User: The target is the flagellar protein FlbD from Acidobacteriota.

Target sequence: MIELTRLNGHALYINADLIKYIEAAPDTMITLVTNEKTVVRESCQQVLELAHQYKVNLLRATWPTAADALTAKFAHNIEETSR

Starting antibody Fv: VH: QVQLTESGPGLVAPSQSLSITCTVSGFSLTDSSVHWVRQPPGKGLEWLVVIDLDDDKGYNSALKSRLSISKDNSKSQVFLKMNSLQTDDTAMYYCARGHPPDYWGQGTTLTVSS VL: DIELTQSPATLSVTPGDSVSLSCRASQSVEINLHWYQQKSHESPRLLIKYASELESGIPSRFSGSGSGTDFTLSINSVETEDFGMYFCQQDYSGSDTFGGGTKLEIK

Backbone model:
């Protein structure tokens, strides 16, 4: 989820994976894959950066701690040798 | 072509209510927000209110108790109402498209006087 | 509300000069700061959005810079059509607010 701001100042949380289009027309308008449209105070560039950072943070969260990474690596190697 | 046109009463007595209509063409109110902004004679700009495509509304906090906004998408019209008018509400009133506003109407003058 | 302070109040220049207009916010507005031109008896005209994005149809002699609290509108080689009022606007939080304006006038 990324946090954006409605024109009335209220917070809006959008699933960044459901974004179809981001346009300046003239509002920053987000069209979801459902064709629902919403307007936000952020610029198109700000929305792009938030969506990018969301993806980066999501990918980092799938990386285990050093201990978990070592455990996963050993489990993977055991699976491959048993085949 | 995008066009916004304000129409209002011109002259109103103190304590009365203002009603102004913004008629738009060249775009749909389902696709863009509309703002109201006023400018007292010889002074700067004061933002009043916004209505977006979903009828969400944002108000100037100092004026919120006196302001209301609505729209009719099928008529391409946005309606501003302001209650309890005083002489310092005398200004040019603009409607404008988008956030930030890119197209502005020509404005309509409101004079609040006895 | 976020207060915007524009300086100078008046700037007298000769066509061909390059100028900078200042807008300072009372608290951070990040990049949510926009610039308008208003000529006598006309409606405002959007010049710059989000601190530095030039609006379509605006001459490239206009540019904007800044973030946070300090913003600048620059005009390279002022032309006679550029004289008038310039306003900054923020829409970051709370009510939208405008600065008091800078008058650009012929020297």
């Amino acid at each position: 989820m990324i946090e954006l701001t409605r024109l009335n100042g209220h917070a809006l949380y959008i699933n960044a994976d459901l974004i179809k289009y981001i346009e300046a027309a003239p509002d920053t308008m987000i069209t979801l894959v459902t064709n629902e449209k919403t307007v936000v105070r952020e610029s198109c560039q700000q929305v792009l950066e938030l969506a990018h950072q969301y993806k980066v943070n999501l990918l980092r969260a799938t990386w285990p701690t050093a201990a978990d990474a070592l455990t996963a690596k050993f489990a993977h190697n055991i699976e491959e040798t048993s085949r | 072509q995008v066009q916004l046109t304000e129409s209002g009463p011109g002259l109103v007595a103190p304590s009365q209510s203002l009603s102004i209509t913004c008629t738009v063409s060249g775009f749909s109110l389902t696709d863009s927000s509309v703002h109201w902004v006023r400018q007292p004679p010889g002074k700067g700009l004061e933002w009043l209110v916004v209505i977006d495509l979903d009828d969400d509304k944002g108000y100037n906090s100092a004026l919120k108790s006196r302001l209301s906004i609505s729209k009719d998408n099928s008529k391409s019209q946005v309606f501003l109402k302001m209650n309890s008018l005083q002489t310092d509400d005398t200004a040019m009133y603009y409607c404008a498209r988008g956030h930030p506003p890119d197209y502005w109407g020509q404005g309509t003058t409101l004079t609040v006087s006895s | 509300d976020i207060e915007l302070t524009q300086s100078p109040a008046t700037l007298s220049v000769t066509p061909g000069d390059s100028v900078s207009l200042s807008c300072r916010a009372s608290q951070s507005v990040e990049i949510n700061l926009h610039w308008y031109q208003q000529k006598s008896h006309e409606s405002p005209r959007l010049l710059i959005k989000y601190a530095s994005e030039l609006e379509s149809g605006i001459p490239s002699r206009f540019s904007g810079s800044g973030s946070g609290t300090d913003f600048t509108l620059s005009i390279n080689s002022v032309e006679t059509e550029d004289f008038g009022m310039y306003f900054c606007q923020q829409d970051y939080s709370g009510s939208d607010t405008f600065g008091g304006g800078t008058k650009l006038e012929i020297k």

Expert: All structures and binding outcomes here are computed, and none has been checked by experiment.

User: Numbering each chain sequentially, what happens with arginine in place of heavy-chain Ser33 and threonine in place of light-chain Asp91?

Expert: Predicted binding is greatly reduced. In the starting design, Ser33 in CDR-H1 hydrogen-bonds to target Asp27 through both side chain and backbone, while the backbone of Asp91 in CDR-L3 bonds to target Arg41. The mutant has no reliable modelled pose, so its contacts cannot show which mutation is responsible.

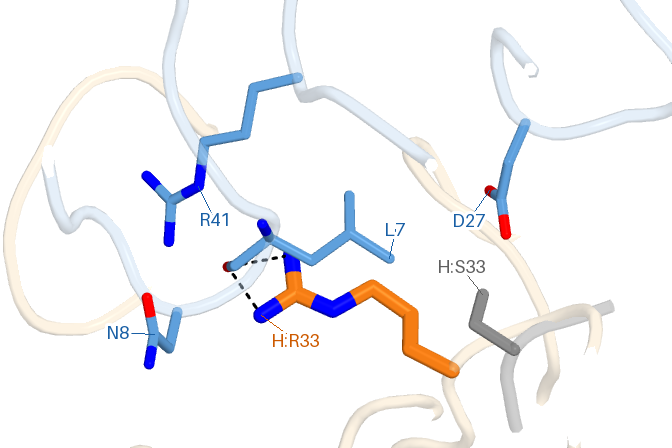
Arginine in place of heavy-chain Ser33 near target Leu7, Asn8, Asp27 and Arg41, with the old side chain gray, the new one orange and target residues blue. These views use one predicted model apiece and draw its polar contacts as dashes; the text follows the consensus of the predictions, so the two can differ.

User: What about threonine in place of heavy-chain Gly58 and serine in place of heavy-chain Gly98?

Expert: The pair is predicted to bind far worse. Gly58 in CDR-H2 only grazes target Asn8, and Gly98 in CDR-H3 grazes target Pro26 and Asp27. No dependable pose emerges after the change. Either glycine may allow a close fit or backbone shape that larger residues cannot.

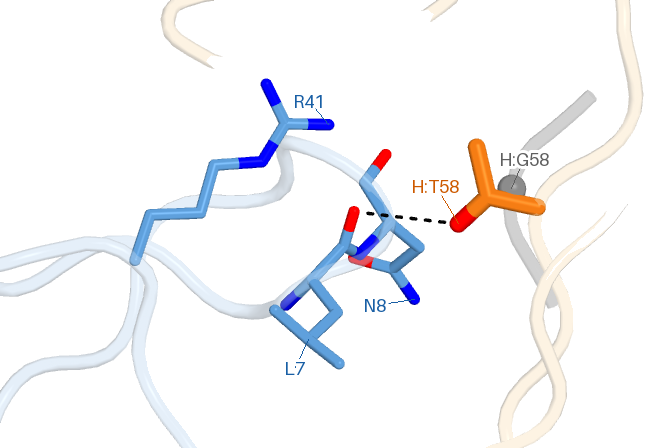
Threonine in place of heavy-chain Gly58, with target Leu7, Asn8 and Arg41.

User: And glutamate in place of heavy-chain Asp56?

Expert: Predicted binding is essentially unchanged, so the incumbent stays. Both acids form a salt bridge from CDR-H2 to target Arg6. The longer glutamate also rests against that arginine, to no evident benefit.

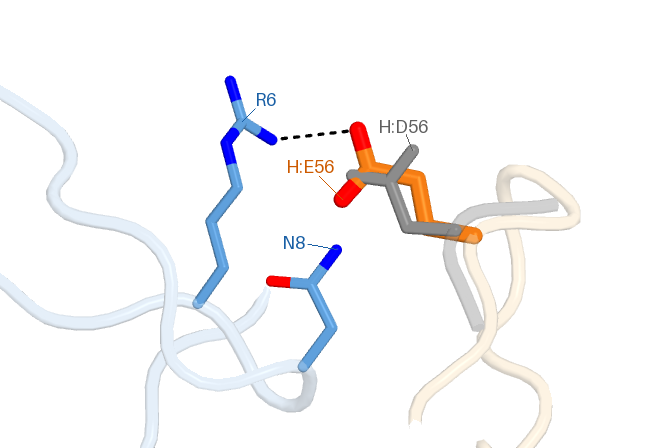
Glutamate in place of heavy-chain Asp56, with target Arg6 and Asn8.

User: How does isoleucine in place of heavy-chain Ser33 fare with proline in place of light-chain Tyr92?

Expert: It underperforms badly in silico, and its placement on the target is uncertain. Isoleucine lacks the hydroxyl that Ser33 offers target Asp27. Proline has no amide hydrogen and may distort CDR-L3, where the Tyr92 backbone bonds to target Arg41. Either could explain the loss.

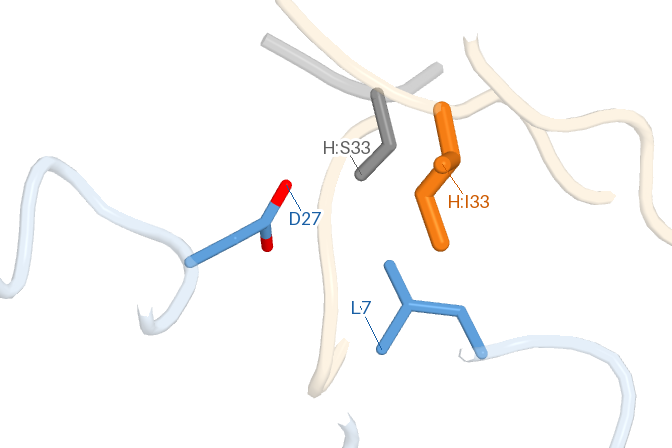
Isoleucine in place of heavy-chain Ser33, with target Leu7 and Asp27.

User: What of asparagine in place of heavy-chain Ser33 and serine in place of heavy-chain Asp54?

Expert: These mutations are predicted to impair binding severely. Ser33 bonds to target Asp27, whereas Asp54 in CDR-H2 only brushes target Lys37. That makes position 33 the likelier cause, but there is no trustworthy mutant pose to confirm it.

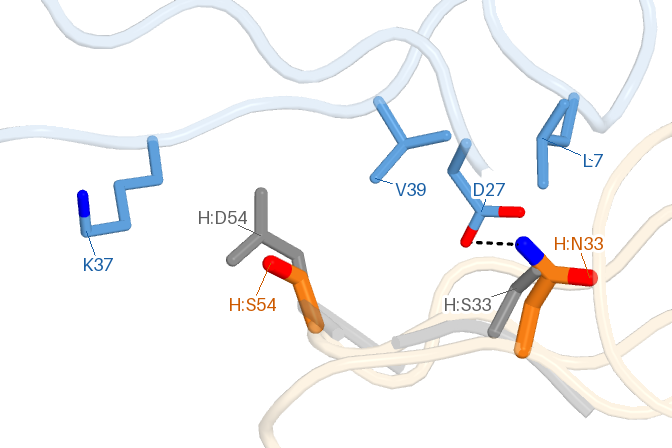
Asparagine in place of heavy-chain Ser33 and serine in place of heavy-chain Asp54, with target Leu7, Asp27, Lys37 and Val39.

User: What does histidine in place of light-chain Asn32 do?

Expert: Predicted binding stays about level, and the incumbent is kept. Asn32 in CDR-L1 hydrogen-bonds to target Gln46 and the target Arg41 backbone. Histidine keeps the Gln46 bond and trades the other for packing against target Arg41 and Glu42, apparently an even exchange.

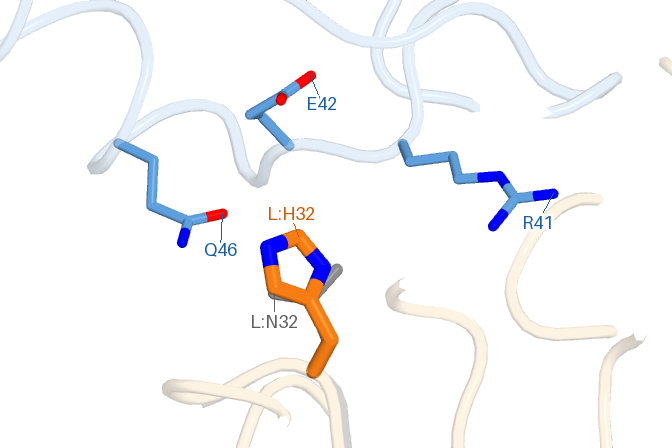
Histidine in place of light-chain Asn32, with target Arg41, Glu42 and Gln46.

User: And glycine in place of light-chain Glu53?

Expert: Predicted binding hardly moves, so Glu53 remains. This CDR-L2 residue only skims target Ser43 and Gln45, and glycine makes no lasting contact. The side chain seems to contribute little.

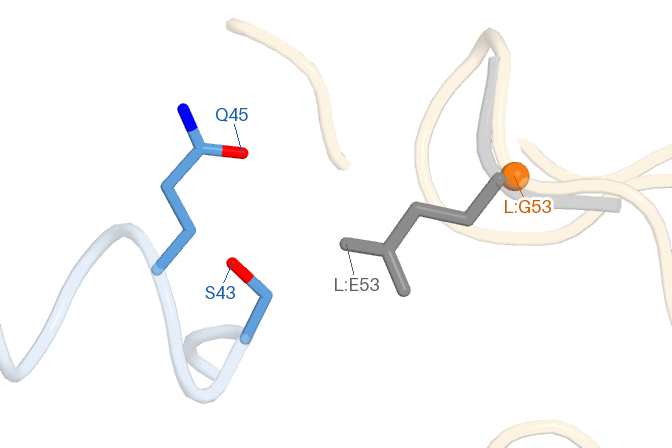
Glycine in place of light-chain Glu53, with target Ser43 and Gln45.

User: How about methionine in place of light-chain Asp96?

Expert: This mutation is predicted to improve binding and gives a new incumbent. Asp96 in CDR-L3 scarcely reaches target Arg41, despite their opposite charges. Methionine packs against that arginine, while heavy-chain His99 stops doing so. A flexible nonpolar side chain probably suits the arginine's hydrocarbon stretch better than a short acid does.

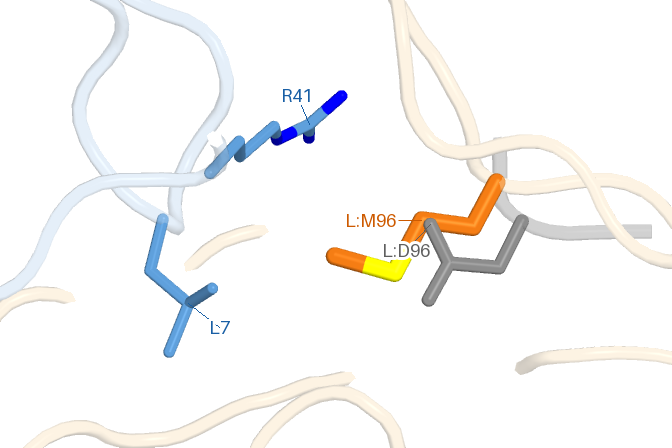
Methionine in place of light-chain Asp96, with target Leu7 and Arg41.

User: What happens with asparagine in place of heavy-chain Asp54 and arginine in place of light-chain Tyr92?

Expert: The pair outperforms the incumbent in silico, and both mutations carry forward. Asp54 makes only glancing contact with target Lys37, but asparagine, whose amide can donate a hydrogen bond, bonds to its backbone. Tyr92, in this incumbent, merely brushes target Thr5 and Arg41. Arginine hydrogen-bonds to Thr5 and forms a salt bridge with target Glu42. Either or both could supply the gain.

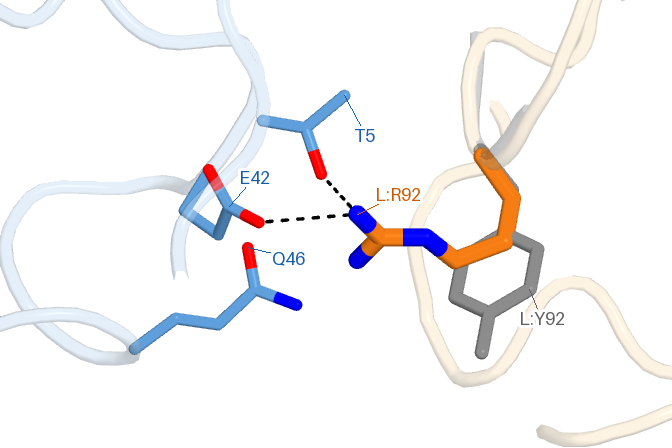
Arginine in place of light-chain Tyr92, with target Thr5, Glu42 and Gln46.

User: What about lysine in place of heavy-chain Ser33 and glutamine in place of light-chain Glu30?

Expert: Predicted binding falls sharply, and no convincing pose is found. Glu30 in CDR-L1 has only slight contact with target Gln46, so suspicion falls on losing the bonds from Ser33 to target Asp27. Lysine complements that aspartate's charge but may be too long for the site.

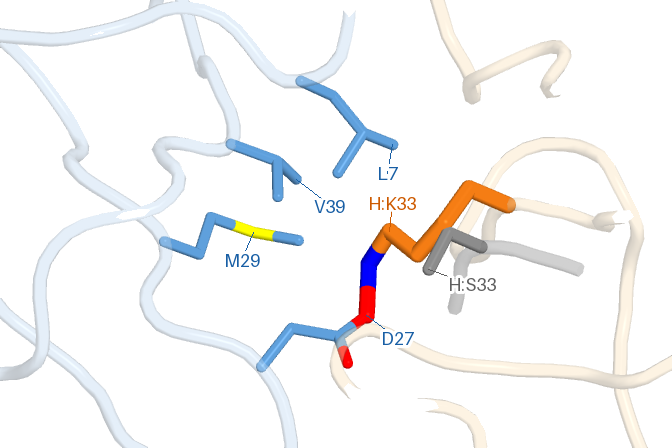
Lysine in place of heavy-chain Ser33, with target Leu7, Asp27, Met29 and Val39.

User: And tyrosine in place of light-chain Arg92 with aspartate in place of light-chain Met96?

Expert: This double reversion is predicted to bind worse. Tyrosine makes a backbone hydrogen bond to target Arg41 but loses the arginine's links to target Thr5 and Glu42. Met96 packs against target Leu7 and Arg41 in the incumbent, while aspartate hardly meets Arg41. Heavy-chain His99 regains its Arg41 packing, apparently without compensating. Arg92 and Met96 stay.

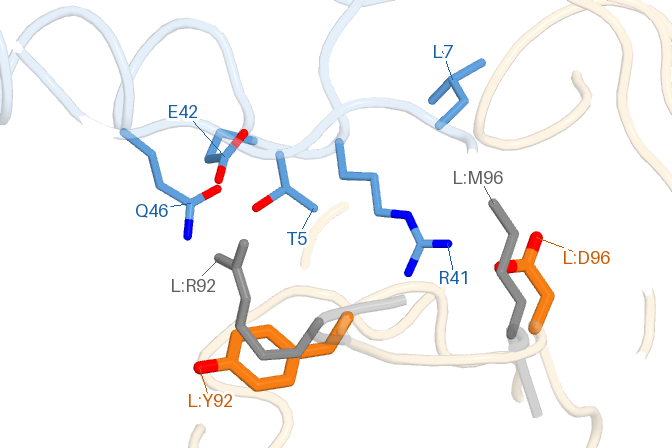
Tyrosine in place of light-chain Arg92 and aspartate in place of light-chain Met96, with target Thr5, Leu7, Arg41, Glu42 and Gln46.

User: How does glycine in place of heavy-chain Ser33 do with leucine in place of light-chain Tyr50?

Expert: It underperforms by a wide margin in silico. Glycine keeps only the backbone bond to target Asp27. Tyr50 in CDR-L2 bonds to the target Arg41 backbone and lies against target Glu42 and Ser43, but leucine retains just the Ser43 contact. Elsewhere, heavy-chain Asp52 takes up packing on target Leu7 as light-chain Met96 loses it, and heavy-chain His99 meets Arg41. Each mutation removes a hydrogen-bonding hydroxyl, so both may matter.

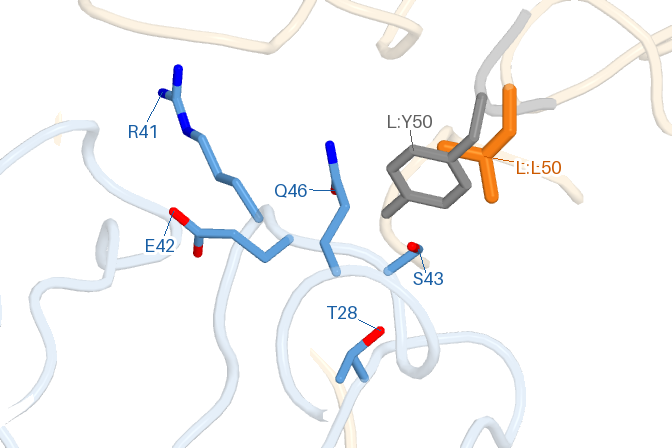
Leucine in place of light-chain Tyr50, with target Thr28, Arg41, Glu42, Ser43 and Gln46.

User: What of asparagine in place of heavy-chain Ser33 and leucine in place of light-chain Ser93?

Expert: Predicted binding is much reduced. Asparagine still hydrogen-bonds to target Asp27 and adds packing against target Leu7, but the backbone bond to Asp27 disappears, perhaps because the larger residue shifts the fit. Position 93 in CDR-L3 only grazes target Arg41 with either residue, so the contacts reveal little about its role.

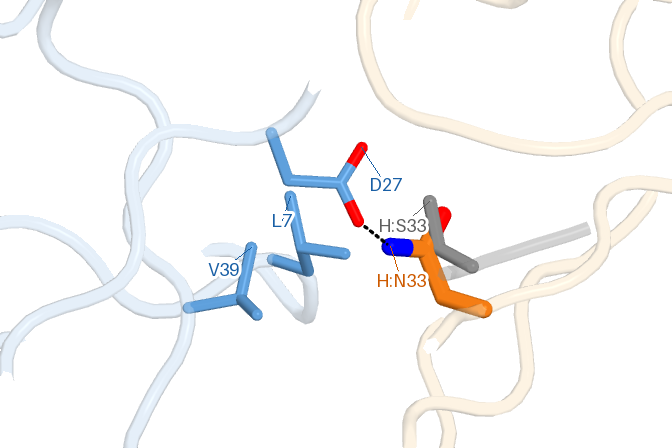
Asparagine in place of heavy-chain Ser33, with target Leu7, Asp27 and Val39.

User: And isoleucine in place of heavy-chain Leu53 with asparagine in place of heavy-chain His99?

Expert: This design is predicted to bind better and becomes the incumbent. Leu53 in CDR-H2 packs against target Val39, and isoleucine reaches target Met29 as well. In CDR-H3, Asn99 preserves the histidine's packing on target Leu7 and its backbone bond to target Asp27. Fuller hydrophobic contact at 53 is a plausible reason, though neither mutation is tested alone.

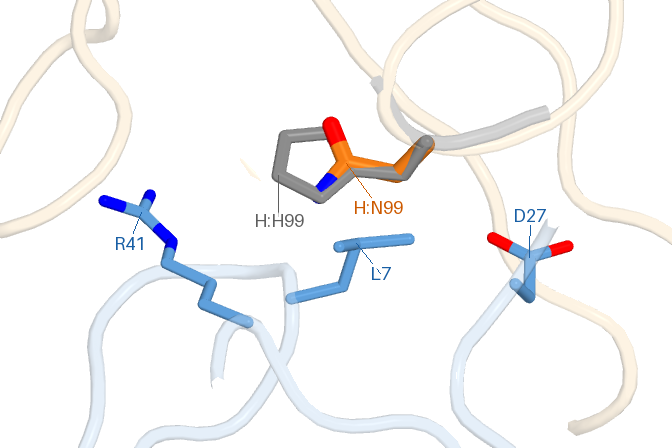
Asparagine in place of heavy-chain His99, with target Leu7, Asp27 and Arg41.

User: What about aspartate in place of heavy-chain Ser33 and leucine in place of light-chain Arg92?

Expert: Together they are predicted to impair binding heavily. Aspartate keeps the backbone bond to target Asp27 and packs against target Leu7, but it loses the side-chain bond and sets two negative charges close together. Leucine gives up the hydrogen bond to target Thr5 and the salt bridge to target Glu42. Both changes plausibly hurt.

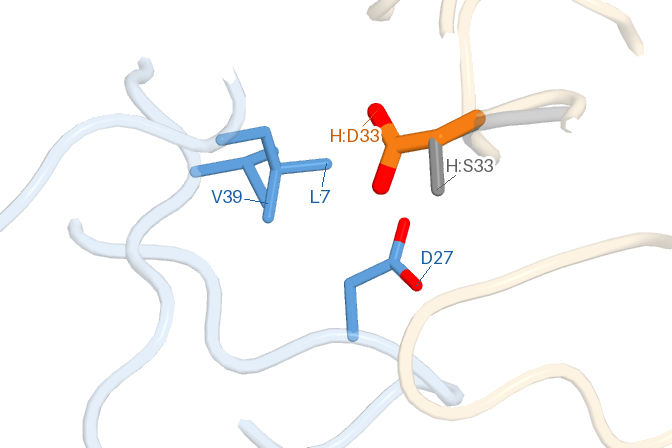
Aspartate in place of heavy-chain Ser33, with target Leu7, Asp27 and Val39.

User: Which design is best overall?

Expert: The one carrying heavy-chain Ile53, Asn54 and Asn99 with light-chain Arg92 and Met96. It is predicted to bind far better than the starting design, and its interface is modelled with confidence.

Its sequence is: VH: QVQLTESGPGLVAPSQSLSITCTVSGFSLTDSSVHWVRQPPGKGLEWLVVIDINDDKGYNSALKSRLSISKDNSKSQVFLKMNSLQTDDTAMYYCARGNPPDYWGQGTTLTVSS VL: DIELTQSPATLSVTPGDSVSLSCRASQSVEINLHWYQQKSHESPRLLIKYASELESGIPSRFSGSGSGTDFTLSINSVETEDFGMYFCQQDRSGSMTFGGGTKLEIK

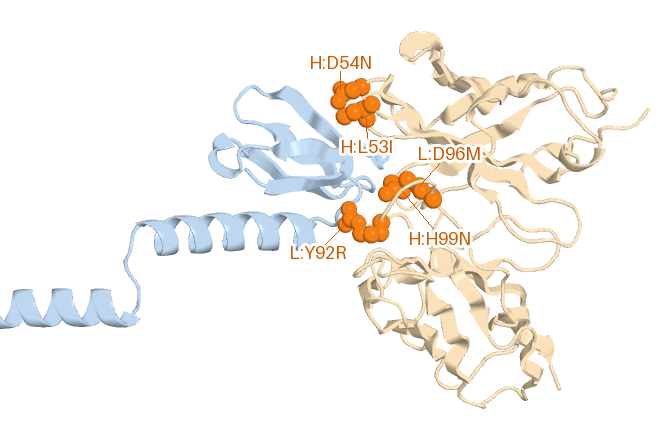
The whole final complex, with the target pale blue, the binder pale orange and side chains that differ from the start as orange spheres.

User: What does this target want from a binder?

Expert: The predictions favor close engagement of target Asp27 and Arg41. On the heavy chain, that means a small hydroxyl side chain, serine, at 33 and a backbone bond to Asp27 from 99. They also favor an acid at 56 for target Arg6 and, as a pair with Asn99, a branched hydrophobe at 53 for target Met29 and Val39. An amide at 54 fits the target Lys37 backbone.

On the light chain, they favor methionine at 96 against Arg41, which the backbones of 91 and 94 also hold. The best design pairs this with arginine at 92 for target Thr5 and Glu42, tyrosine at 50 for the Arg41 backbone, and a hydrogen-bonding residue at 32 for target Gln46.

The predictions argue against removing those polar contacts, enlarging heavy-chain Gly58 and Gly98 together and, above all, replacing heavy-chain Ser33. Each replacement there comes with a second mutation, but whether larger, smaller or charged, every one is in a design predicted to bind far worse.